User: What is the target, and where is its site?

Advisor: It is an Alcaligenaceae protein containing an antitoxin Xre/MbcA/ParS-like toxin-binding domain. The site spans helices and loops, including the end of the chain.

User: The target sequence is: MSTTALLEEQRRVKEIARQIFGNEQKTTRWFTTPKERFGGRSPQQMSETTEGLQQVEQLLIALQEGYF

The starting nanobody is: QVQLVESGGGLVQPGGSLRLSCAASGSDFYVSTFGWYRQAPGKQRELVAHIRIGGGTNYADSVKGRFTISRDNAKNTVYLQMNSLKPEDTAVYYCNEKRLYDFDTDRLLGGGYDSWGQGTQVTVSS

Predicted structure:
Amino acid sequence: MSTTALLEEQRRVKEIARQIFGNEQKTTRWFTTPKERFGGRSPQQMSETTEGLQQVEQLLIALQEGYF
Amino acid sequence: QVQLVESGGGLVQPGGSLRLSCAASGSDFYVSTFGWYRQAPGKQRELVAHIRIGGGTNYADSVKGRFTISRDNAKNTVYLQMNSLKPEDTAVYYCNEKRLYDFDTDRLLGGGYDSWGQGTQVTVSS
């Protein structure tokens, strides 16, 4: 995936999160907060790779659907 | 503890409309589903409408096409637009929140933490 394509996917995934969390401030706080599920990395750090971004998106989709 | 406050109830003629609101204070750090339930005198509480985190909705057959549930996640508020009201819609309407995810601790709650409002009376005069 090119650098431009990764940036576009990051923006798409962040918009999913914004809709779930309700505003930009909560969304930014979530993305910058380290998570134990990500080995102490934040969702923003995870999003620096295609594979990490897919893991972030999978969590957000599970939240949207309400299935855990 | 989250507090759910319903508003918008009242007396209305058949065919009229009301808009119920439910403000969820203390839920800033939760991702939740919401529902509207109603209870008429002498009857069990029944689901009216449910809205999922991503916006998917489900309605009781008796209100389908007449009622619309919506949510504003930025305001932690849920609405029930009730159109074409009938005397059979007379009931106390309750807002319900089911918490699924703790935003700050990154914990899945499994929907086991239900909260209920005190209710708002809707009366449709015949």
């Amino acid at each position: 995936m090119s650098t431009t394509a990764l940036l576009e996917e990051q923006r798409r995934v962040k918009e999913i999160a914004r809709q779930i969390f309700g505003n930009e401030q909560k969304t930014t706080r979530w993305f910058t907060t380290p998570k134990e599920r990500f080995g102490g990395r934040s969702p923003q750090q995870m999003s620096e790779t295609t594979e990490g971004l897919q893991q972030v998106e999978q969590l957000l989709i599970a939240l949207q659907e309400g299935y855990f | 503890q989250v507090q759910l406050v319903e508003s918008g109830g009242g007396l209305v003629q058949p065919g009229g409309s009301l808009r119920l609101s439910c403000a969820a204070s203390g839920s800033d750090f939760y991702v939740s589903t919401f529902g509207w339930y109603r209870q008429a005198p002498g009857k069990q509480r029944e689901l009216v409408a449910h809205i999922r985190i991503g916006g998917g909705t489900n309605y009781a057959d008796s209100v389908k096409g007449r009622f619309t549930i919506s949510r504003d996640n930025a305001k932690n508020t849920v609405y029930l637009q009730m159109n074409s009201l009938k005397p059979e819609d007379t009931a106390v309407y309750y807002c319900n929140e089911k918490r699924l995810y703790d935003f700050d601790t990154d914990r899945l709650l499994g929907g086991g933490y239900d909260s209920w409002g005190q209710g708002t009376q809707v009366t449709v005069s015949s």

Advisor: Numbering runs sequentially along each chain, without an antibody scheme. All changes are in the binder, and the parent sequence is the best design so far. Nothing here has been made or tested; structures and binding effects are predictions.

User: Is it true that p.Val31Ile+p.Gly54Leu, in CDR1 and CDR2, leaves binding unaffected?

Advisor: The starting binder has no reliable placement, so its contacts are unknown. Predicted binding is indeed essentially unaffected. The bulkier variant is no easier to place, and the parent sequence stays.

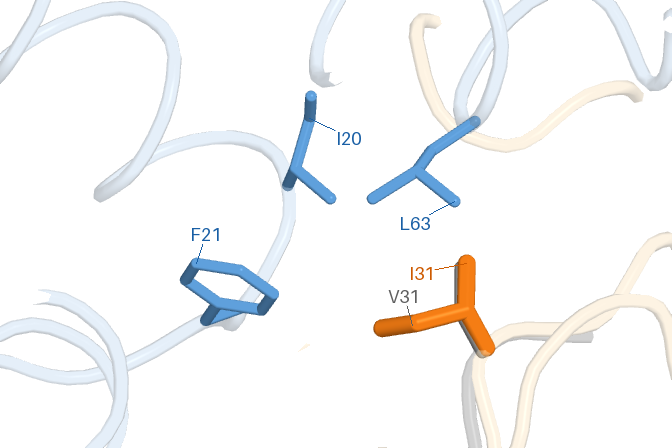
The p.Val31Ile change near target Ile20, Phe21 and Leu63, with the old side chain gray, the new orange and the target's residues blue. Here and below, any dashes link polar atoms that lie close in one sampled model; the description keeps to bonds found in a majority of the models.

User: Does p.Tyr101Thr+p.Leu108Lys, in CDR3, bind more weakly or more strongly?

Advisor: Neither old residue has known partners. More weakly, the prediction says. Losing hydrophobic surface may hurt, but there is no dependable pose to check.

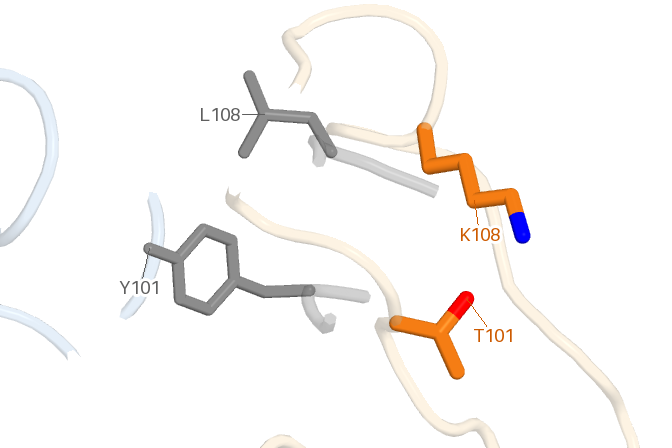
The p.Tyr101Thr+p.Leu108Lys changes, old binder overlaid on the new pose, with no target residue close enough to draw.

User: Gain, loss or no change from p.Leu108Trp alone?

Advisor: Leu108's contacts remain unknown. No change is predicted. The large ring alone does not settle the binder onto the target.

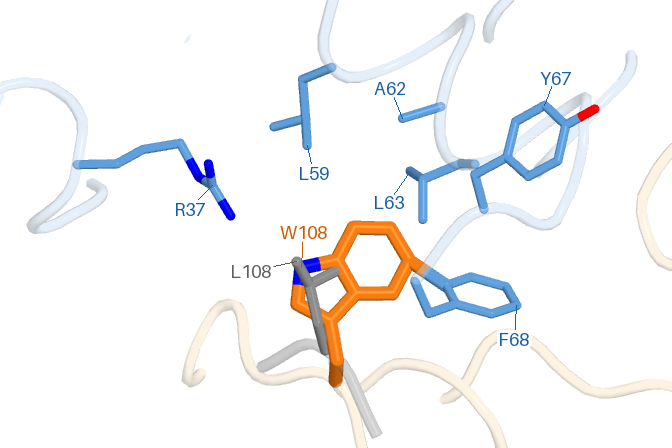
The p.Leu108Trp change near target Leu59, Ala62, Leu63 and Phe68.

User: Summarise the consequence of p.Tyr101His+p.Asp106Asn.

Advisor: Both CDR3 residues lack established contacts. Predicted binding is reduced. The pair shrinks a ring and removes a charge, but with the pose still uncertain, the cause is unclear.

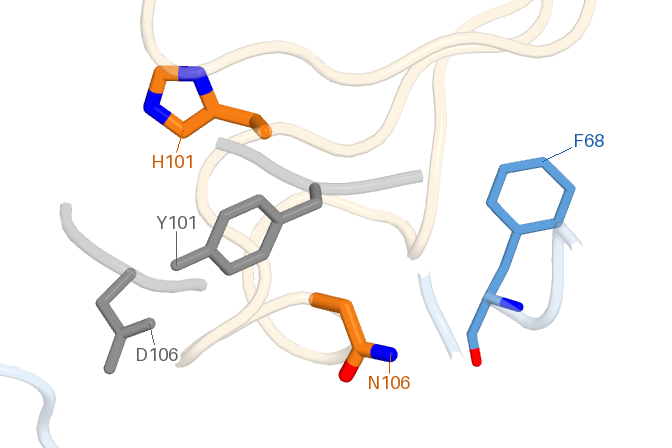
The p.Tyr101His+p.Asp106Asn changes near target Phe68, old binder overlaid on the new pose.

User: Would p.Phe103Leu+p.Leu108Trp tighten or loosen the grip?

Advisor: Neither CDR3 residue has an identifiable partner beforehand. The modelled grip tightens, making this the parent sequence. A credible pose emerges: Leu103 rests against target Phe21, Lys26 and Trp30 and hydrogen-bonds through its backbone to Lys35, while Trp108 covers target Gly66, Tyr67 and Phe68. Since Trp108 alone made no difference, Leu103 appears necessary, perhaps fitting where phenylalanine cannot. The two may work together.

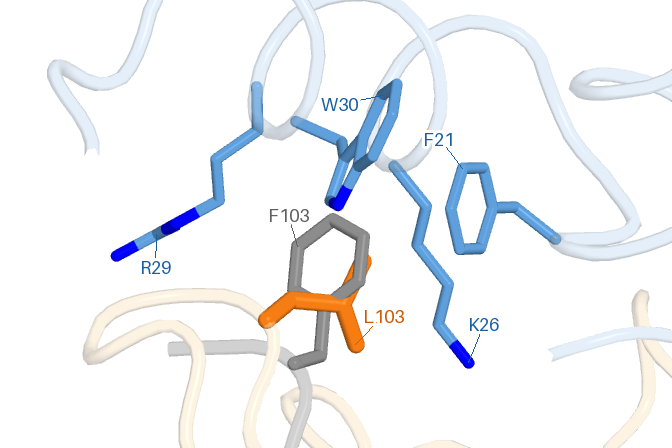
The p.Phe103Leu change near target Phe21, Lys26, Arg29 and Trp30.

User: Relative to that parent sequence, should p.Ile53Pro raise or lower binding?

Advisor: Ile53, in CDR2, leans on target Ile20. The change is expected to lower binding. The pose becomes uncertain, possibly because proline shortens the side chain and constrains the loop in this setting.

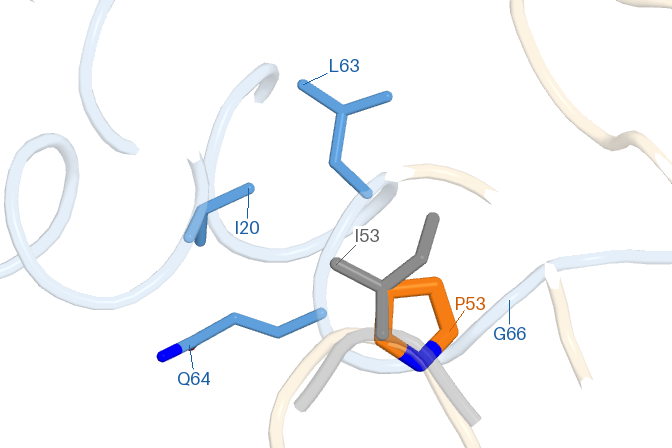
The p.Ile53Pro change near target Ile20, Leu63, Gln64 and Gly66.

User: Does p.Leu100Thr leave binding unaffected?

Advisor: Leu100, in CDR3, only grazes target Gly66. Yes, predicted binding is about the same, so the parent sequence stays. Thr100 makes no lasting contact, while binder Ile53 picks up target Gln64. There was probably little to lose.

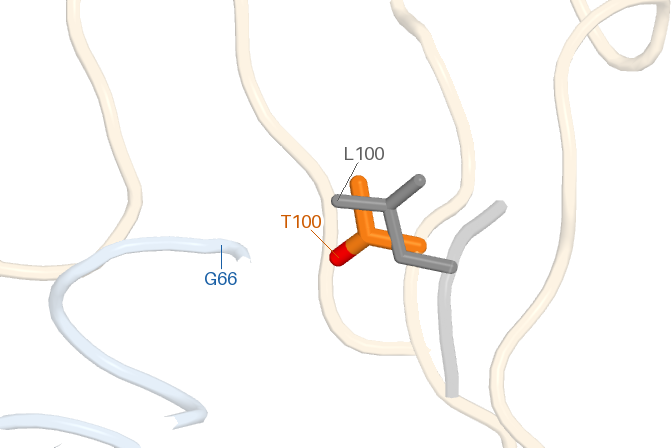
The p.Leu100Thr change near target Gly66.

User: Weaker or stronger with p.Val31Ile+p.Ile53Pro?

Advisor: Val31 sits against target Phe21, and Ile53 against Ile20. Weaker, by prediction, with no trustworthy pose. Ile31 evidently does not offset the proline.

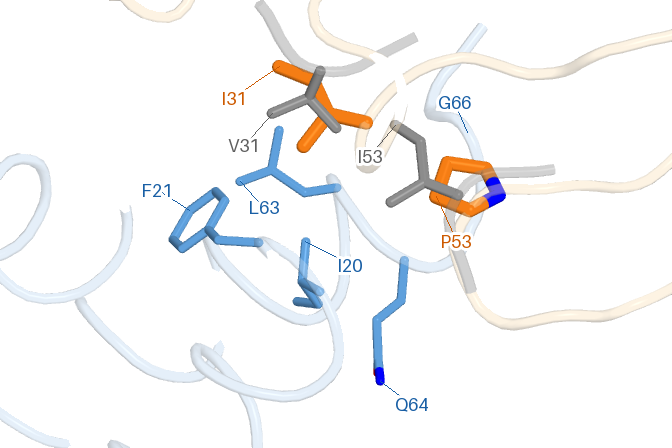
The p.Val31Ile+p.Ile53Pro changes near target Ile20, Phe21, Leu63 and Gln64.

User: Gain, loss or no change from p.Phe29Met+p.Gly54Asn?

Advisor: Phe29, in CDR1, lies against target Arg29, and Gly54 shares a backbone-to-backbone hydrogen bond with target Gln64. A large loss is predicted. The binder loses its defined placement. Removing the ring from the arginine or crowding the close backbone approach could each explain it.

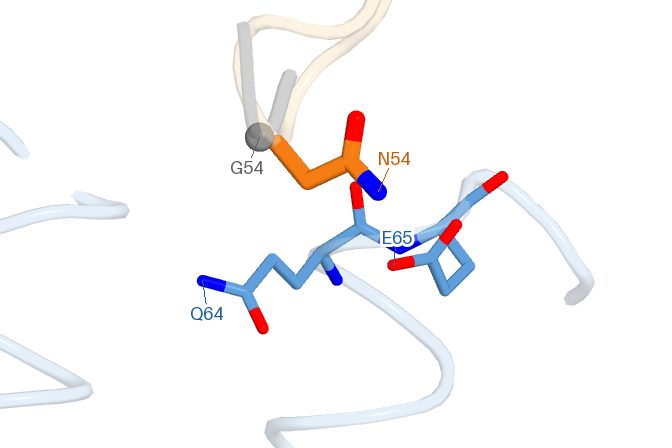
The p.Gly54Asn change near target Gln64 and Glu65, with the variant overlaid on the earlier pose.

User: Summarise the effect of p.Ser27Pro+p.Leu103Ile.

Advisor: Ser27, in CDR1, brushes target Lys26; Leu103 meets target Phe21, Lys26, Trp30 and Lys35. Computed binding is reduced, and the pose becomes unreliable. Isoleucine's branch near the backbone may fit poorly, or proline may distort CDR1.

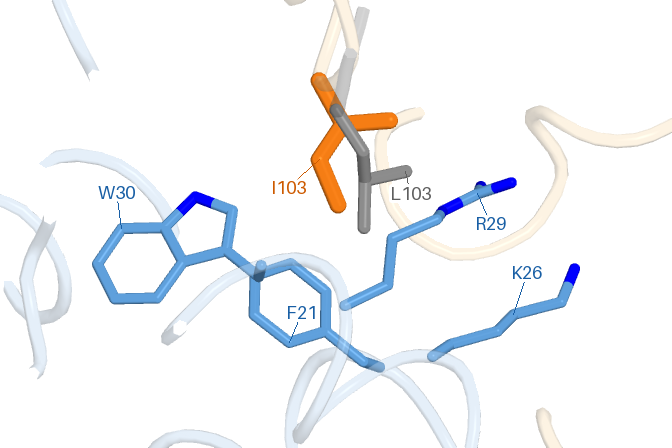
The p.Leu103Ile change near target Phe21, Lys26, Arg29 and Trp30.

User: Does p.Thr33Ile+p.Ile53Pro tighten or loosen the grip?

Advisor: Thr33, in CDR1, has no persistent contact, and Ile53 touches target Ile20. The predicted grip tightens, and both changes carry forward. Ile33 skims target Gly66, and Pro53 meets target Leu63. Binder Val31 also reaches Leu63, Arg52 forms a salt bridge with target Glu65, and Leu100 settles onto Gly66, though Leu103 leaves target Lys26. Proline alone was unfavorable, so Ile33 makes the difference here, perhaps by helping the loops reseat. Its effect without proline is unknown.

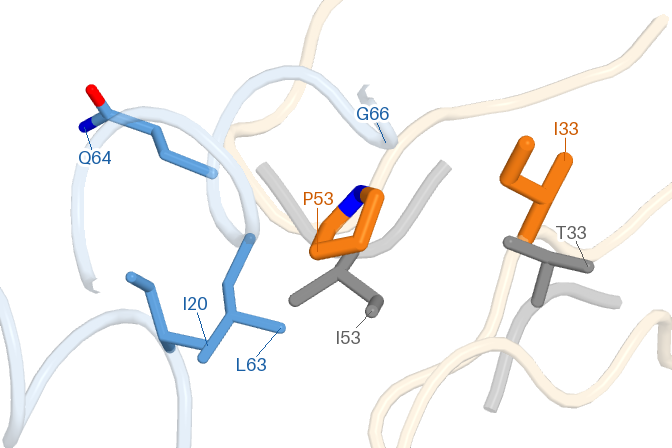
The p.Thr33Ile+p.Ile53Pro changes near target Ile20, Leu63, Gln64 and Gly66.

User: Should p.Asn58Asp+p.Thr105Ser raise or lower binding?

Advisor: Neither Asn58 in CDR2 nor Thr105 in CDR3 holds onto the target. The pair is expected to raise binding and joins the parent sequence. Neither new residue keeps a contact either, so the contacts do not explain the gain.

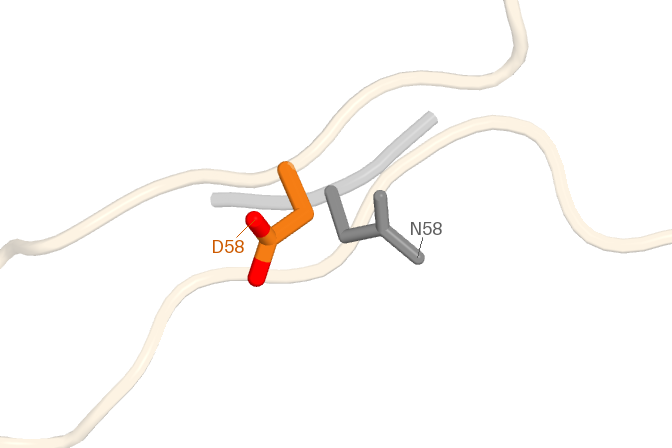
The p.Asn58Asp change, with no target residue close enough to draw.

User: Is it true that p.Gly110Lys+p.Gly112Leu makes no difference?

Advisor: Neither CDR3 glycine consistently touches the target. Yes, modelled binding is essentially unchanged, and the pair is not kept. Lys110 grazes target Phe68, Leu112 finds no partner, and framework Asn73 hydrogen-bonds to target Ile20's backbone. Both positions seem peripheral.

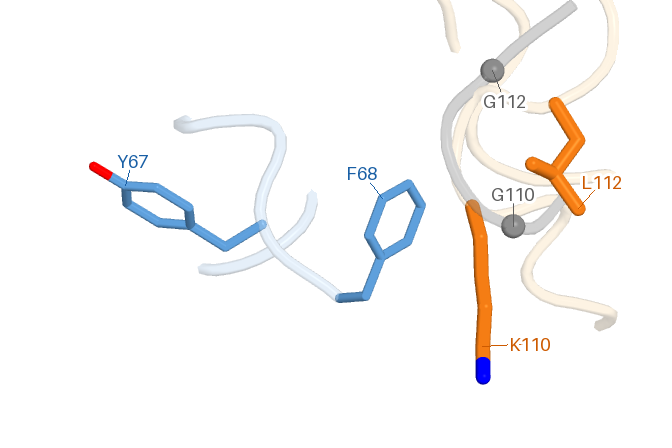
The p.Gly110Lys+p.Gly112Leu changes near target Tyr67 and Phe68.

User: Would p.Arg52Ser bind more weakly or more strongly?

Advisor: Arg52, in CDR2, lies along target Glu65. More weakly, according to the prediction. Ser52 hydrogen-bonds to target Gln64's backbone, and binder Asn73 to Ile20's. These apparently cannot replace a long, positive side chain beside the glutamate.

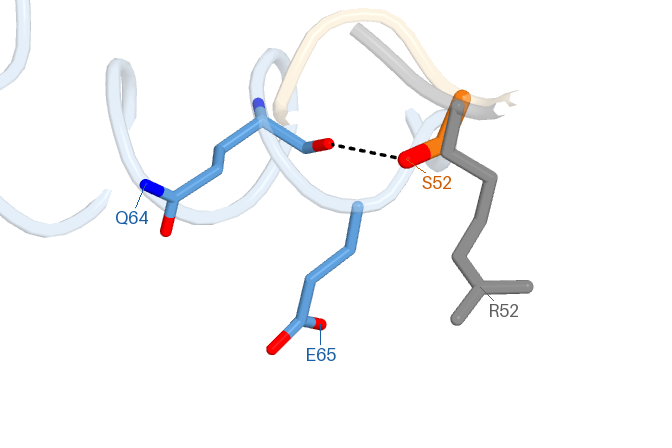
The p.Arg52Ser change near target Gln64 and Glu65.

User: Gain, loss or no change from p.Leu103Glu?

Advisor: Leu103 now rests on target Phe21. The prediction is a large loss. Glu103 touches target Phe21 and Lys26 and even forms salt bridges with Lys26 and Arg29. Stripping water from a charge beside an aromatic patch probably costs more than those bridges return.

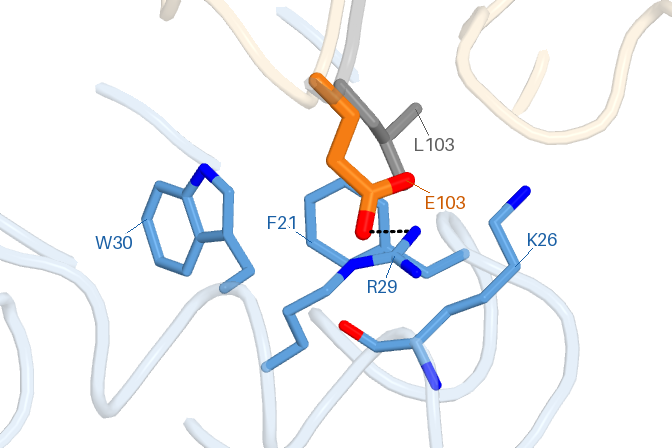
The p.Leu103Glu change near target Phe21, Lys26, Arg29 and Trp30.

User: Summarise what p.Leu100Phe does.

Advisor: Leu100 contacts target Gly66. Predicted binding is enhanced, giving a new parent sequence. Phe100 keeps Gly66 and extends to target Leu63. The ring plausibly covers hydrophobic surface beyond leucine's reach, which would fit the earlier indifference to threonine.

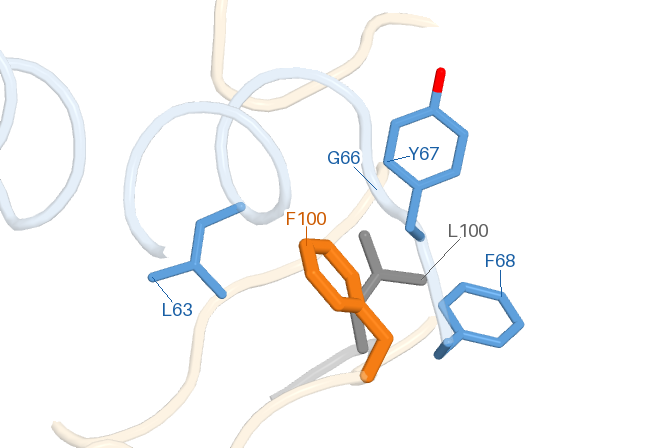
The p.Leu100Phe change near target Leu63, Gly66, Tyr67 and Phe68.

User: Tighter or looser with p.Val31Ile+p.Phe34Met?

Advisor: Val31 nestles against target Ile20 and Phe21; Phe34, also in CDR1, has no stable target contact. The modelled grip is much looser. Ile31 keeps both partners and Met34 gains none, but binder Phe29, Asp106 and Trp108 lose their packing against target Arg29, Arg37 and Leu59, respectively. Either change might shift the loops.

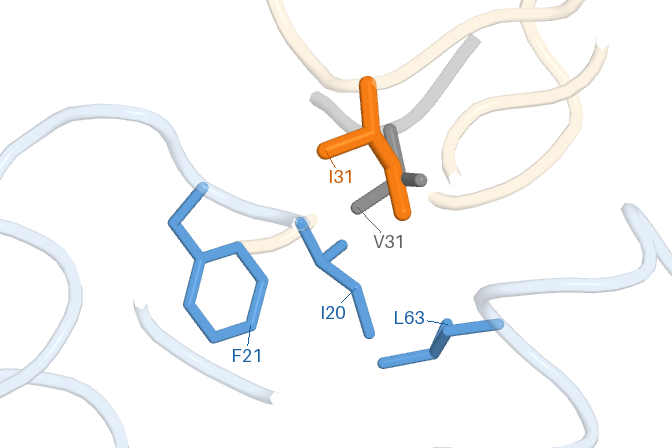
The p.Val31Ile change near target Ile20, Phe21 and Leu63.

User: Which design is best overall?

Advisor: The one completed by p.Leu100Phe, which also carries p.Thr33Ile+p.Ile53Pro+p.Asn58Asp+p.Phe103Leu+p.Thr105Ser+p.Leu108Trp. It is predicted to bind far better than the start, with moderate confidence in its interface.

Its sequence is: QVQLVESGGGLVQPGGSLRLSCAASGSDFYVSIFGWYRQAPGKQRELVAHIRPGGGTDYADSVKGRFTISRDNAKNTVYLQMNSLKPEDTAVYYCNEKRFYDLDSDRWLGGGYDSWGQGTQVTVSS

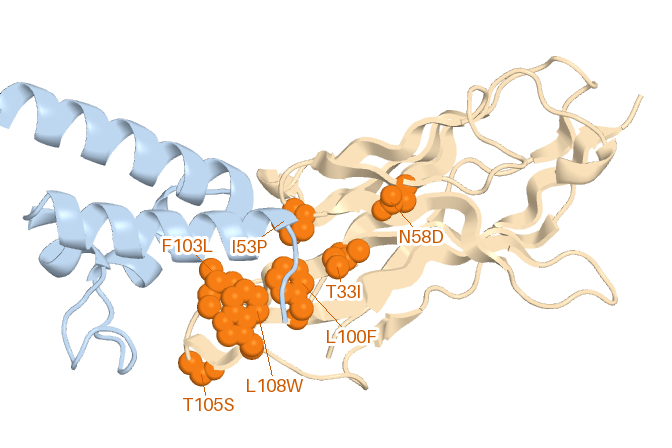
The final complex, target pale blue and binder pale orange, with side chains that differ from the start as orange spheres.

User: What does this target want from a binder?

Advisor: The predictions favor a hydrophobic center. Binder Leu103 fits target Phe21 and Trp30, and Val31 meets Ile20 and Phe21. Aromatic Phe100, Tyr101 and Trp108 gather around target Leu63, with Tyr101 hydrogen-bonding to Trp30 and Trp108 extending to Leu59, Ala62 and Phe68.

Around that center, they favor complementary charges: binder Arg52 with target Glu65, Asp104 with Arg29, and Asp106 with Arg37. Binder Phe29 also lies against target Arg29, Gly54 bonds to Gln64's backbone, and Pro53 is favored when accompanied by Ile33.

They argue against glutamate at binder position 103, serine at 52, and proline at 53 with Thr33 retained. Combined changes at 29 and 54, 27 and 103, or 31 and 34 also look unfavorable, although the individual culprits remain unresolved.